Design review of a minibinder against an EthD domain-containing protein

The binder covered the end of a helix and the following loop on its target, an EthD domain-containing protein from Gammaproteobacteria. The helix offered serines and acidic side chains, while the loop offered a short hydrophobic stretch and, farther along, a glutamate.

Target sequence: MARYSMLVLSRPVAGQDEAYNDWYQNTHLQQIVSLPGFVSAQRFKLRVNMRGENAYPYAAIYEIDTDDVDAAFAALEKASSDGSLIMAPAFDTETVYASIYEPLGEPVCESSAESEQGDDGG

Starting sequence of the 91-residue minibinder: GFYEVLYRFEYFLRILKEIVELDPGNQRAQSMYLNKNSSYREYVRAYKRAEEEGDEEAKRRVRMLERKIREAGDLIEKAEELLEEARRRNQ

All structures and binding outcomes described here were computed, and none was measured.

The binder's second helix made most of the starting interface. Its Q27, Q30, S31 and L34 lay along target I86 to P89, while its R28, M32, N35 and K36 met target S80 to G83. Binder R41 and R45 formed salt bridges with target E94. From the third helix, K68 paired with target E77, and L75 rested on target S81 and D82. Each variant was made from, and compared with, the best design up to that point, called the parent sequence. All mutations were in the binder.

The first variant, M32K/N35L/K36S, had a strongly negative predicted effect. In the parent sequence, M32 lay against target D82, N35 against target S80, and K36 hydrogen-bonded to target S81. The variant could not be placed reliably on the target, so its new contacts were unknown. A lysine near an aspartate might seem attractive, but any such benefit apparently did not offset changing these neighbors together.

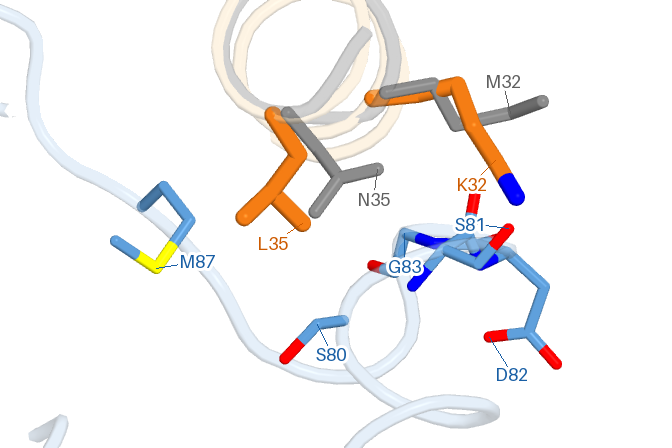
N35L and M32K laid onto the parent pose near target S80, S81 and D82, with old side chains gray, new ones orange and target residues blue. Dashes in these pictures mark polar contacts in a single prediction; the text follows the consensus of the predictions, so the two can differ.

S31K/L34K was computed to be highly unfavorable. Binder S31 had fitted against target I86 and M87 and hydrogen-bonded to the M87 backbone, while binder L34 had covered target M87, A88 and P89. No dependable bound structure emerged. Long, charged side chains were probably ill suited to this close, largely nonpolar contact.

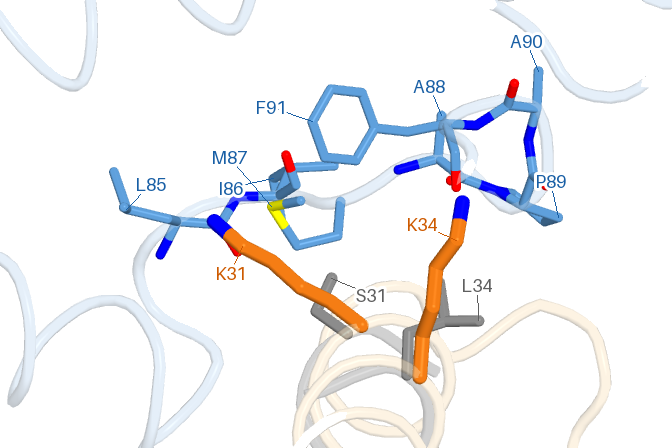
S31K and L34K superimposed on the parent pose along target L85 to F91.

With L34W alone, the modelled interface deteriorated sharply. The leucine's packing on target M87, A88 and P89 gave way to an uncertain placement of the whole binder. Hydrophobic character was evidently not sufficient here, and the indole may have been too bulky.

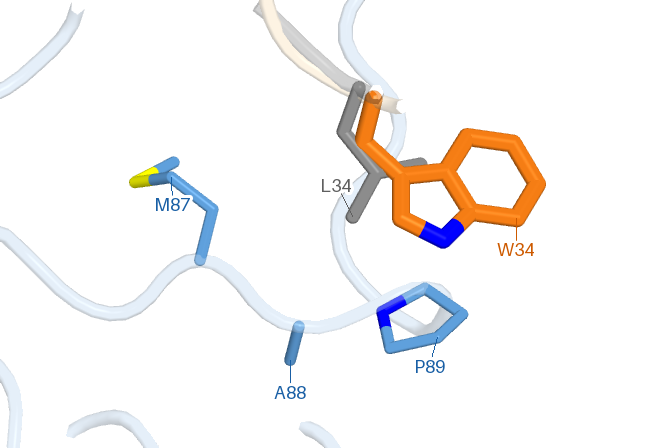
L34W beside target M87, A88 and P89.

For Q27R/R28Y/S31D, the predicted effect was large and negative. Binder Q27 had touched target I86, and binder R28 had engaged target D82 through both a salt bridge and a backbone hydrogen bond. The variant had no well-defined binding position. Tyrosine could not preserve the charge pair, and aspartate may have been costly to bury against the loop, but the mutations were not separated.

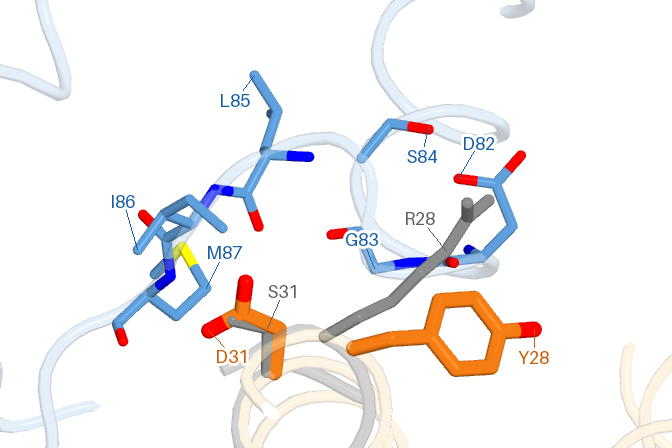
S31D and R28Y overlaid on the parent pose near target D82 to M87.

Q27L/R28A/R41F was computed to be very unfavorable. It removed the arginines that had paired with target D82 and E94 and altered the contact with target I86, leaving no trustworthy complex. Losing positive charge at both ends of an acidic site was a plausible cause.

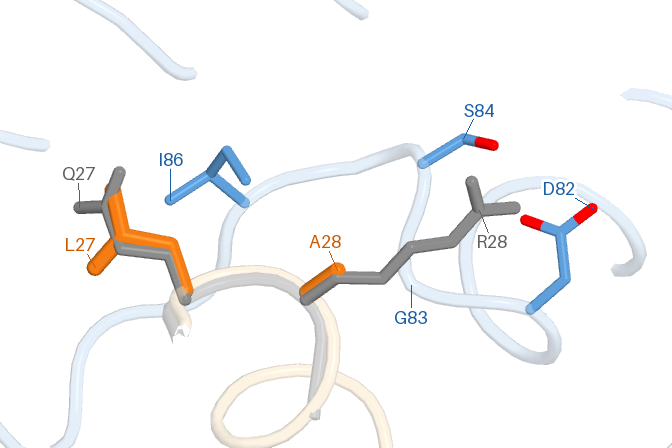
R28A and Q27L placed on the parent pose near target D82, G83 and I86.

R28Y/S31M/N35L made the modelled interface deteriorate severely. The original polar side chains had met target D82, the target M87 backbone and target S80, respectively, and their replacements yielded no reliable arrangement. Methionine lacks serine's hydroxyl and needs more room, which may have compounded the loss of the arginine.

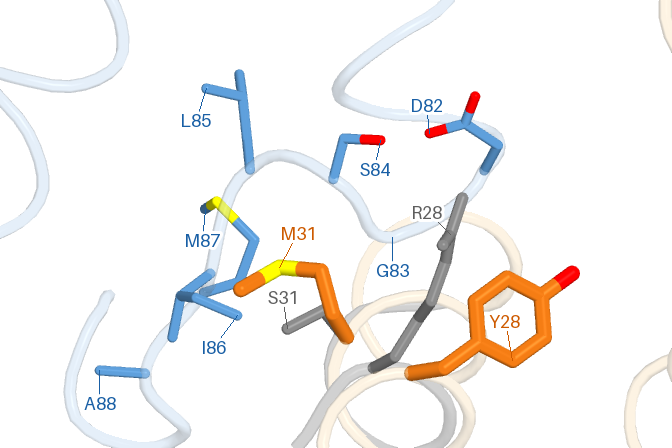
S31M and R28Y laid onto the parent pose along target D82 to A88.

The predicted effect of R28I/M32Q was strongly negative. Both original residues had contacted target D82, and without them the binder's position became uncertain. Isoleucine could supply neither the charge nor the side-chain hydrogen bond of arginine, although the glutamine may also have contributed.

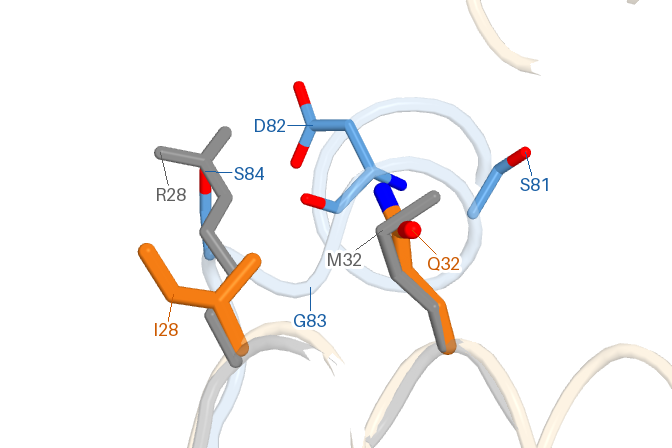
R28I and M32Q superimposed on the parent pose beside target S81 to S84.

R28E by itself was computed to be highly unfavorable. It put a negative charge where arginine had bonded to target D82 and leaned on target G83, and no credible complex remained. Repulsion was possible, but every variant that replaced binder R28 fared badly, suggesting that the arginine's own interactions mattered.

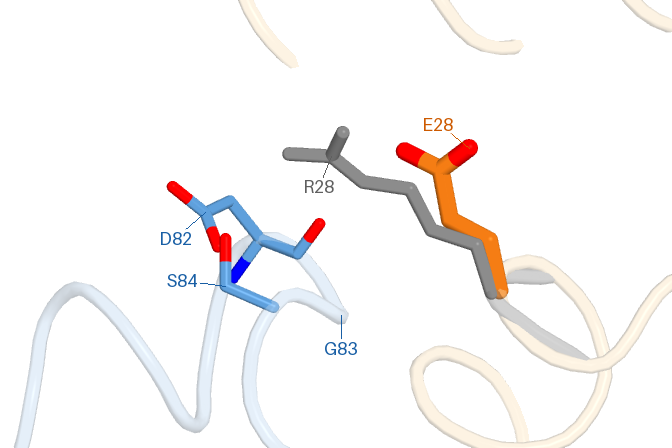
R28E overlaid on the parent pose near target D82, G83 and S84.

Under L34H/K36L, the modelled interface deteriorated greatly. Binder H34 only grazed target M87 and P89, where leucine had packed, and binder Q30 lost its contact with target P89. Binder L36 made no lasting contact in place of the lysine's hydrogen bond to target S81. The hold on both loop and helix thus appeared to loosen.

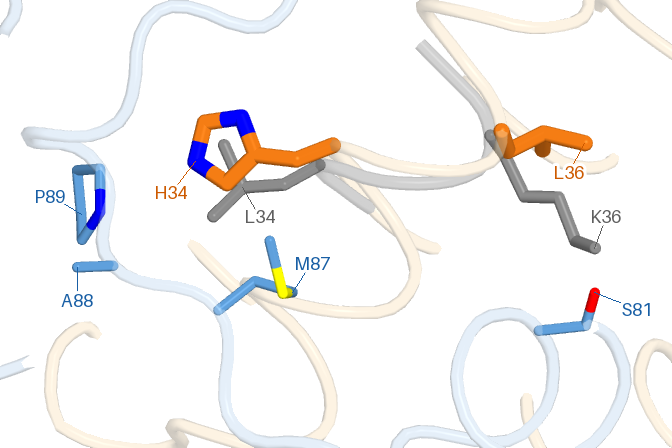
L34H and K36L with target S81, M87, A88 and P89.

L34I had a positive predicted effect, and this variant became the parent sequence. Isoleucine covered target M87, A88 and P89 just as leucine had. It preserved the size and nonpolar character of the side chain, but the contacts did not explain the gain.

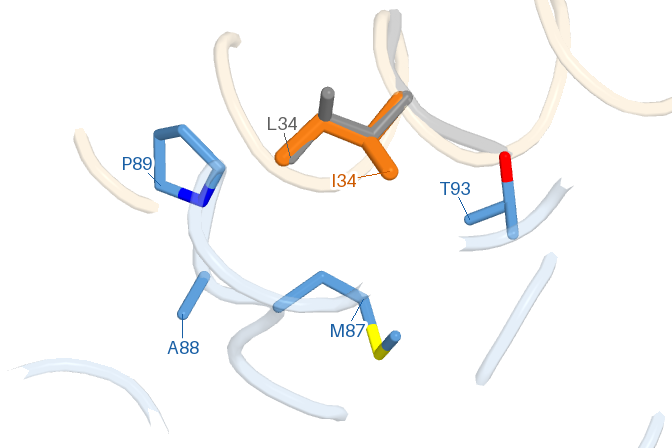
L34I beside target M87, A88, P89 and T93.

S38A/M64F was computed to be favorable and was carried forward. Binder A38 kept the serine's contact with target T93. On the binder's third helix, M64 had made no consistent contact, whereas F64 packed against target F73. The new aromatic contact was an appealing explanation, but alanine also favors helix formation, and neither mutation was tried alone.

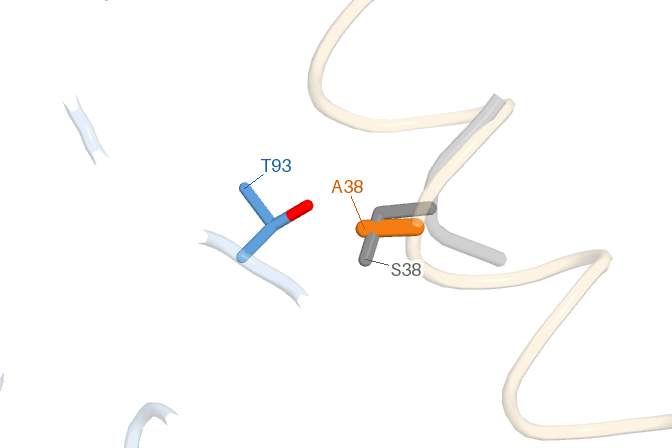
S38A next to target T93.

With A38I/L75E, the predicted effect was strongly negative. Binder I38 reached beyond target T93 to F91 and V96. Binder E75 hydrogen-bonded to target S81 but gave up the leucine's packing on target S81 and D82. A carboxylate near that aspartate, or crowding of the loop by isoleucine, could have outweighed the added contacts.

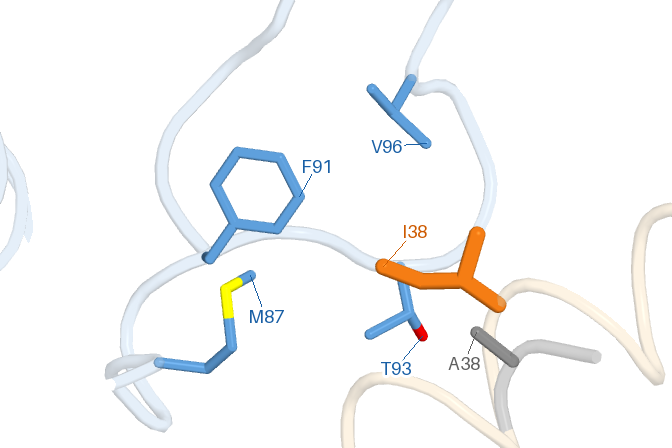
A38I among target M87, F91, T93 and V96.

N35H/K36W/R41K improved the modelled interface and gave the next parent sequence. Binder H35 retained the contact with target S80 and added packing and a hydrogen bond to target S81. Binder W36 lay against that same serine and bonded to its backbone, while K41 preserved the arginine's packing and salt bridge with target E94. Rings able to both pack and hydrogen-bond may have suited the polar helix end, though no single mutation could be credited.

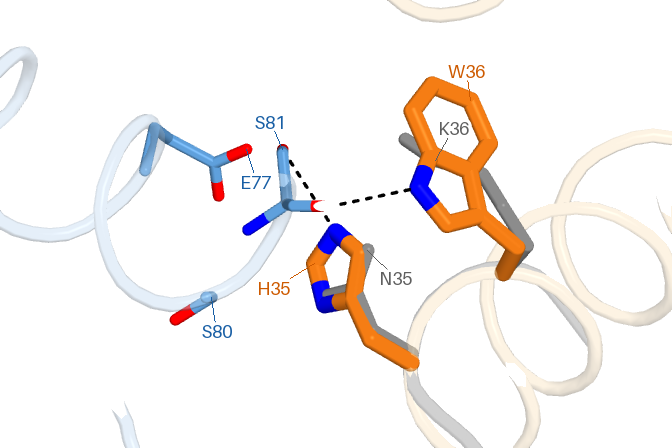
N35H and K36W near target E77, S80 and S81.

The predicted effect of H35Y was neutral, so histidine stayed. Tyrosine still covered target S80 and S81, but its hydrogen bond went to target E77 instead of S81, and binder K41 no longer packed against target E94. The changes seemed roughly to balance.

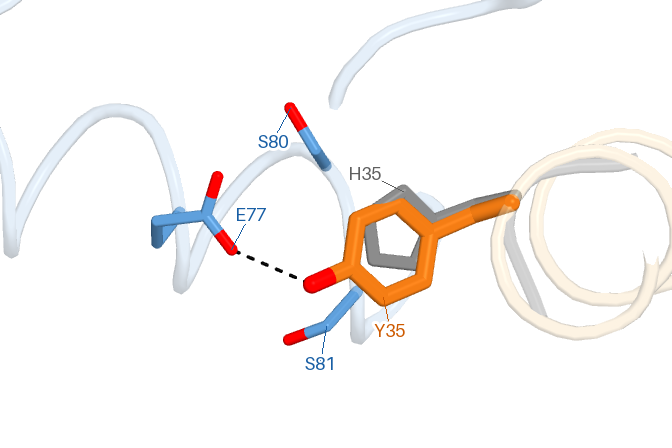
H35Y beside target E77, S80 and S81.

K41W was computed to be neither favorable nor unfavorable and was not kept. The lysine's packing and salt bridge with target E94 disappeared, and tryptophan found no stable partner. That charge pair therefore appeared dispensable in this parent sequence.

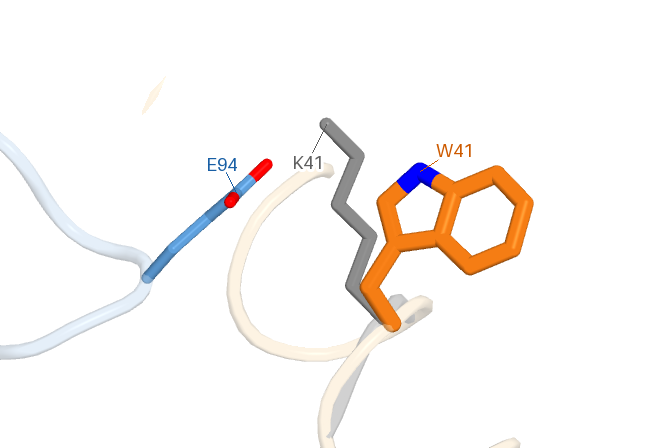
K41W with target E94.

With Q27I/H35Y/R45N, the modelled interface deteriorated drastically. Binder Q27 and R45 had only brushed target I86 and E94, respectively, yet the variant had no dependable bound position. Since H35Y alone had been tolerated, the other mutations or the combination were probably responsible. Such faint contacts did not account for the size of the loss.

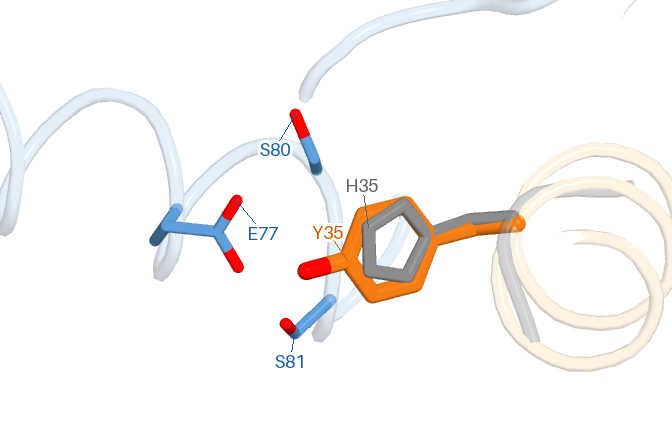
H35Y laid onto the parent pose near target E77, S80 and S81.

I34F/L75V had a large negative predicted effect. Binder F34 kept target M87 and P89 and reached F91 and T93, but left A88. The shorter V75 touched target D82 and no longer S81. Binder Q30 and K41 also lost their packing on target P89 and E94. The ring may have shifted the binder along the loop, consistent with the tryptophan result at position 34, although the valine could share the blame.

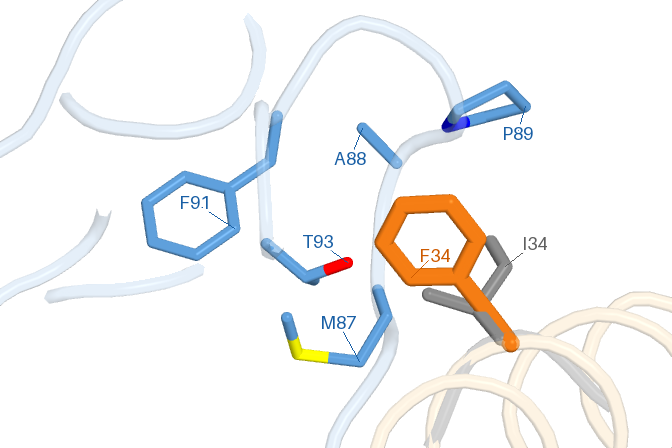
I34F among target M87, A88, P89, F91 and T93.

The reversion I34L was computed to be about neutral, and isoleucine was retained. Both side chains lay on target M87, A88 and P89. The earlier advantage of isoleucine did not reappear in this background, for reasons the contacts did not reveal.

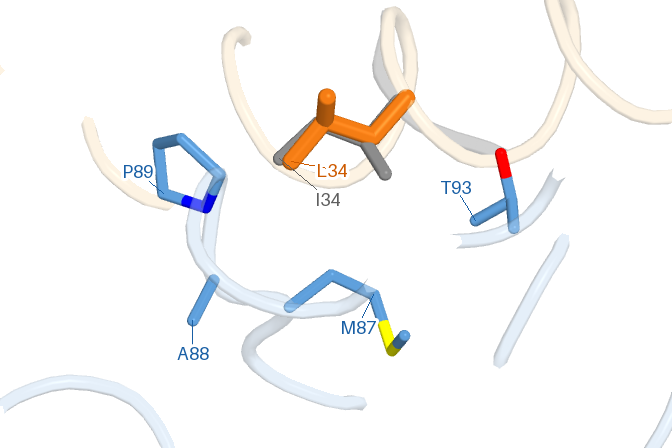
I34L beside target M87, A88, P89 and T93.

The best design overall carried L34I/N35H/K36W/S38A/R41K/M64F. Its modelled interface was greatly improved over the start and was predicted with confidence.

Final sequence: GFYEVLYRFEYFLRILKEIVELDPGNQRAQSMYIHWNASYKEYVRAYKRAEEEGDEEAKRRVRFLERKIREAGDLIEKAEELLEEARRRNQ

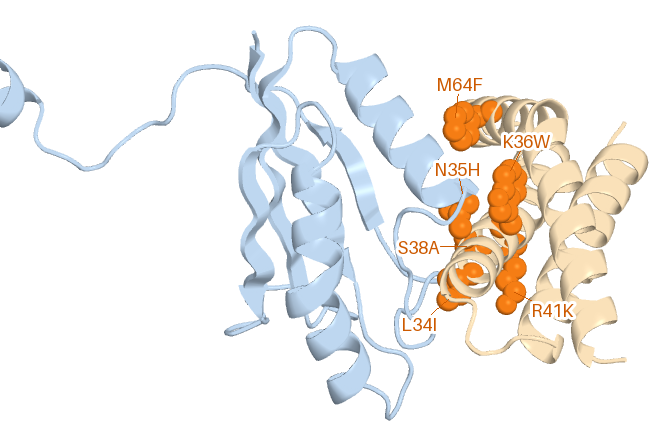
The final complex, with the target pale blue, the binder pale orange and side chains that differ from the start as orange spheres.

Along the target loop, the predictions favored isoleucine or leucine at binder position 34, covering target M87 to P89. Variants with aromatic or charged residues there all fared much worse. Small side chains were retained on either side, S31 bonding to the target M87 backbone and A38 against target T93, though larger ones were tried only alongside other mutations.

At the target helix, the predictions favored keeping binder R28 at target D82 and G83, with nonpolar M32 and L75 packed nearby and K68 opposite target E77. The favorable combinations added hydrogen-bonding rings at binder positions 35 and 36, over target S80 and S81, and a phenylalanine at position 64 against target F73 and E77. The salt bridge from binder position 41 appeared optional. The predictions argued against replacing R28, placing acidic residues near target D82, or enlarging side chains at positions 31, 34 and 38, even where that reached more of the loop.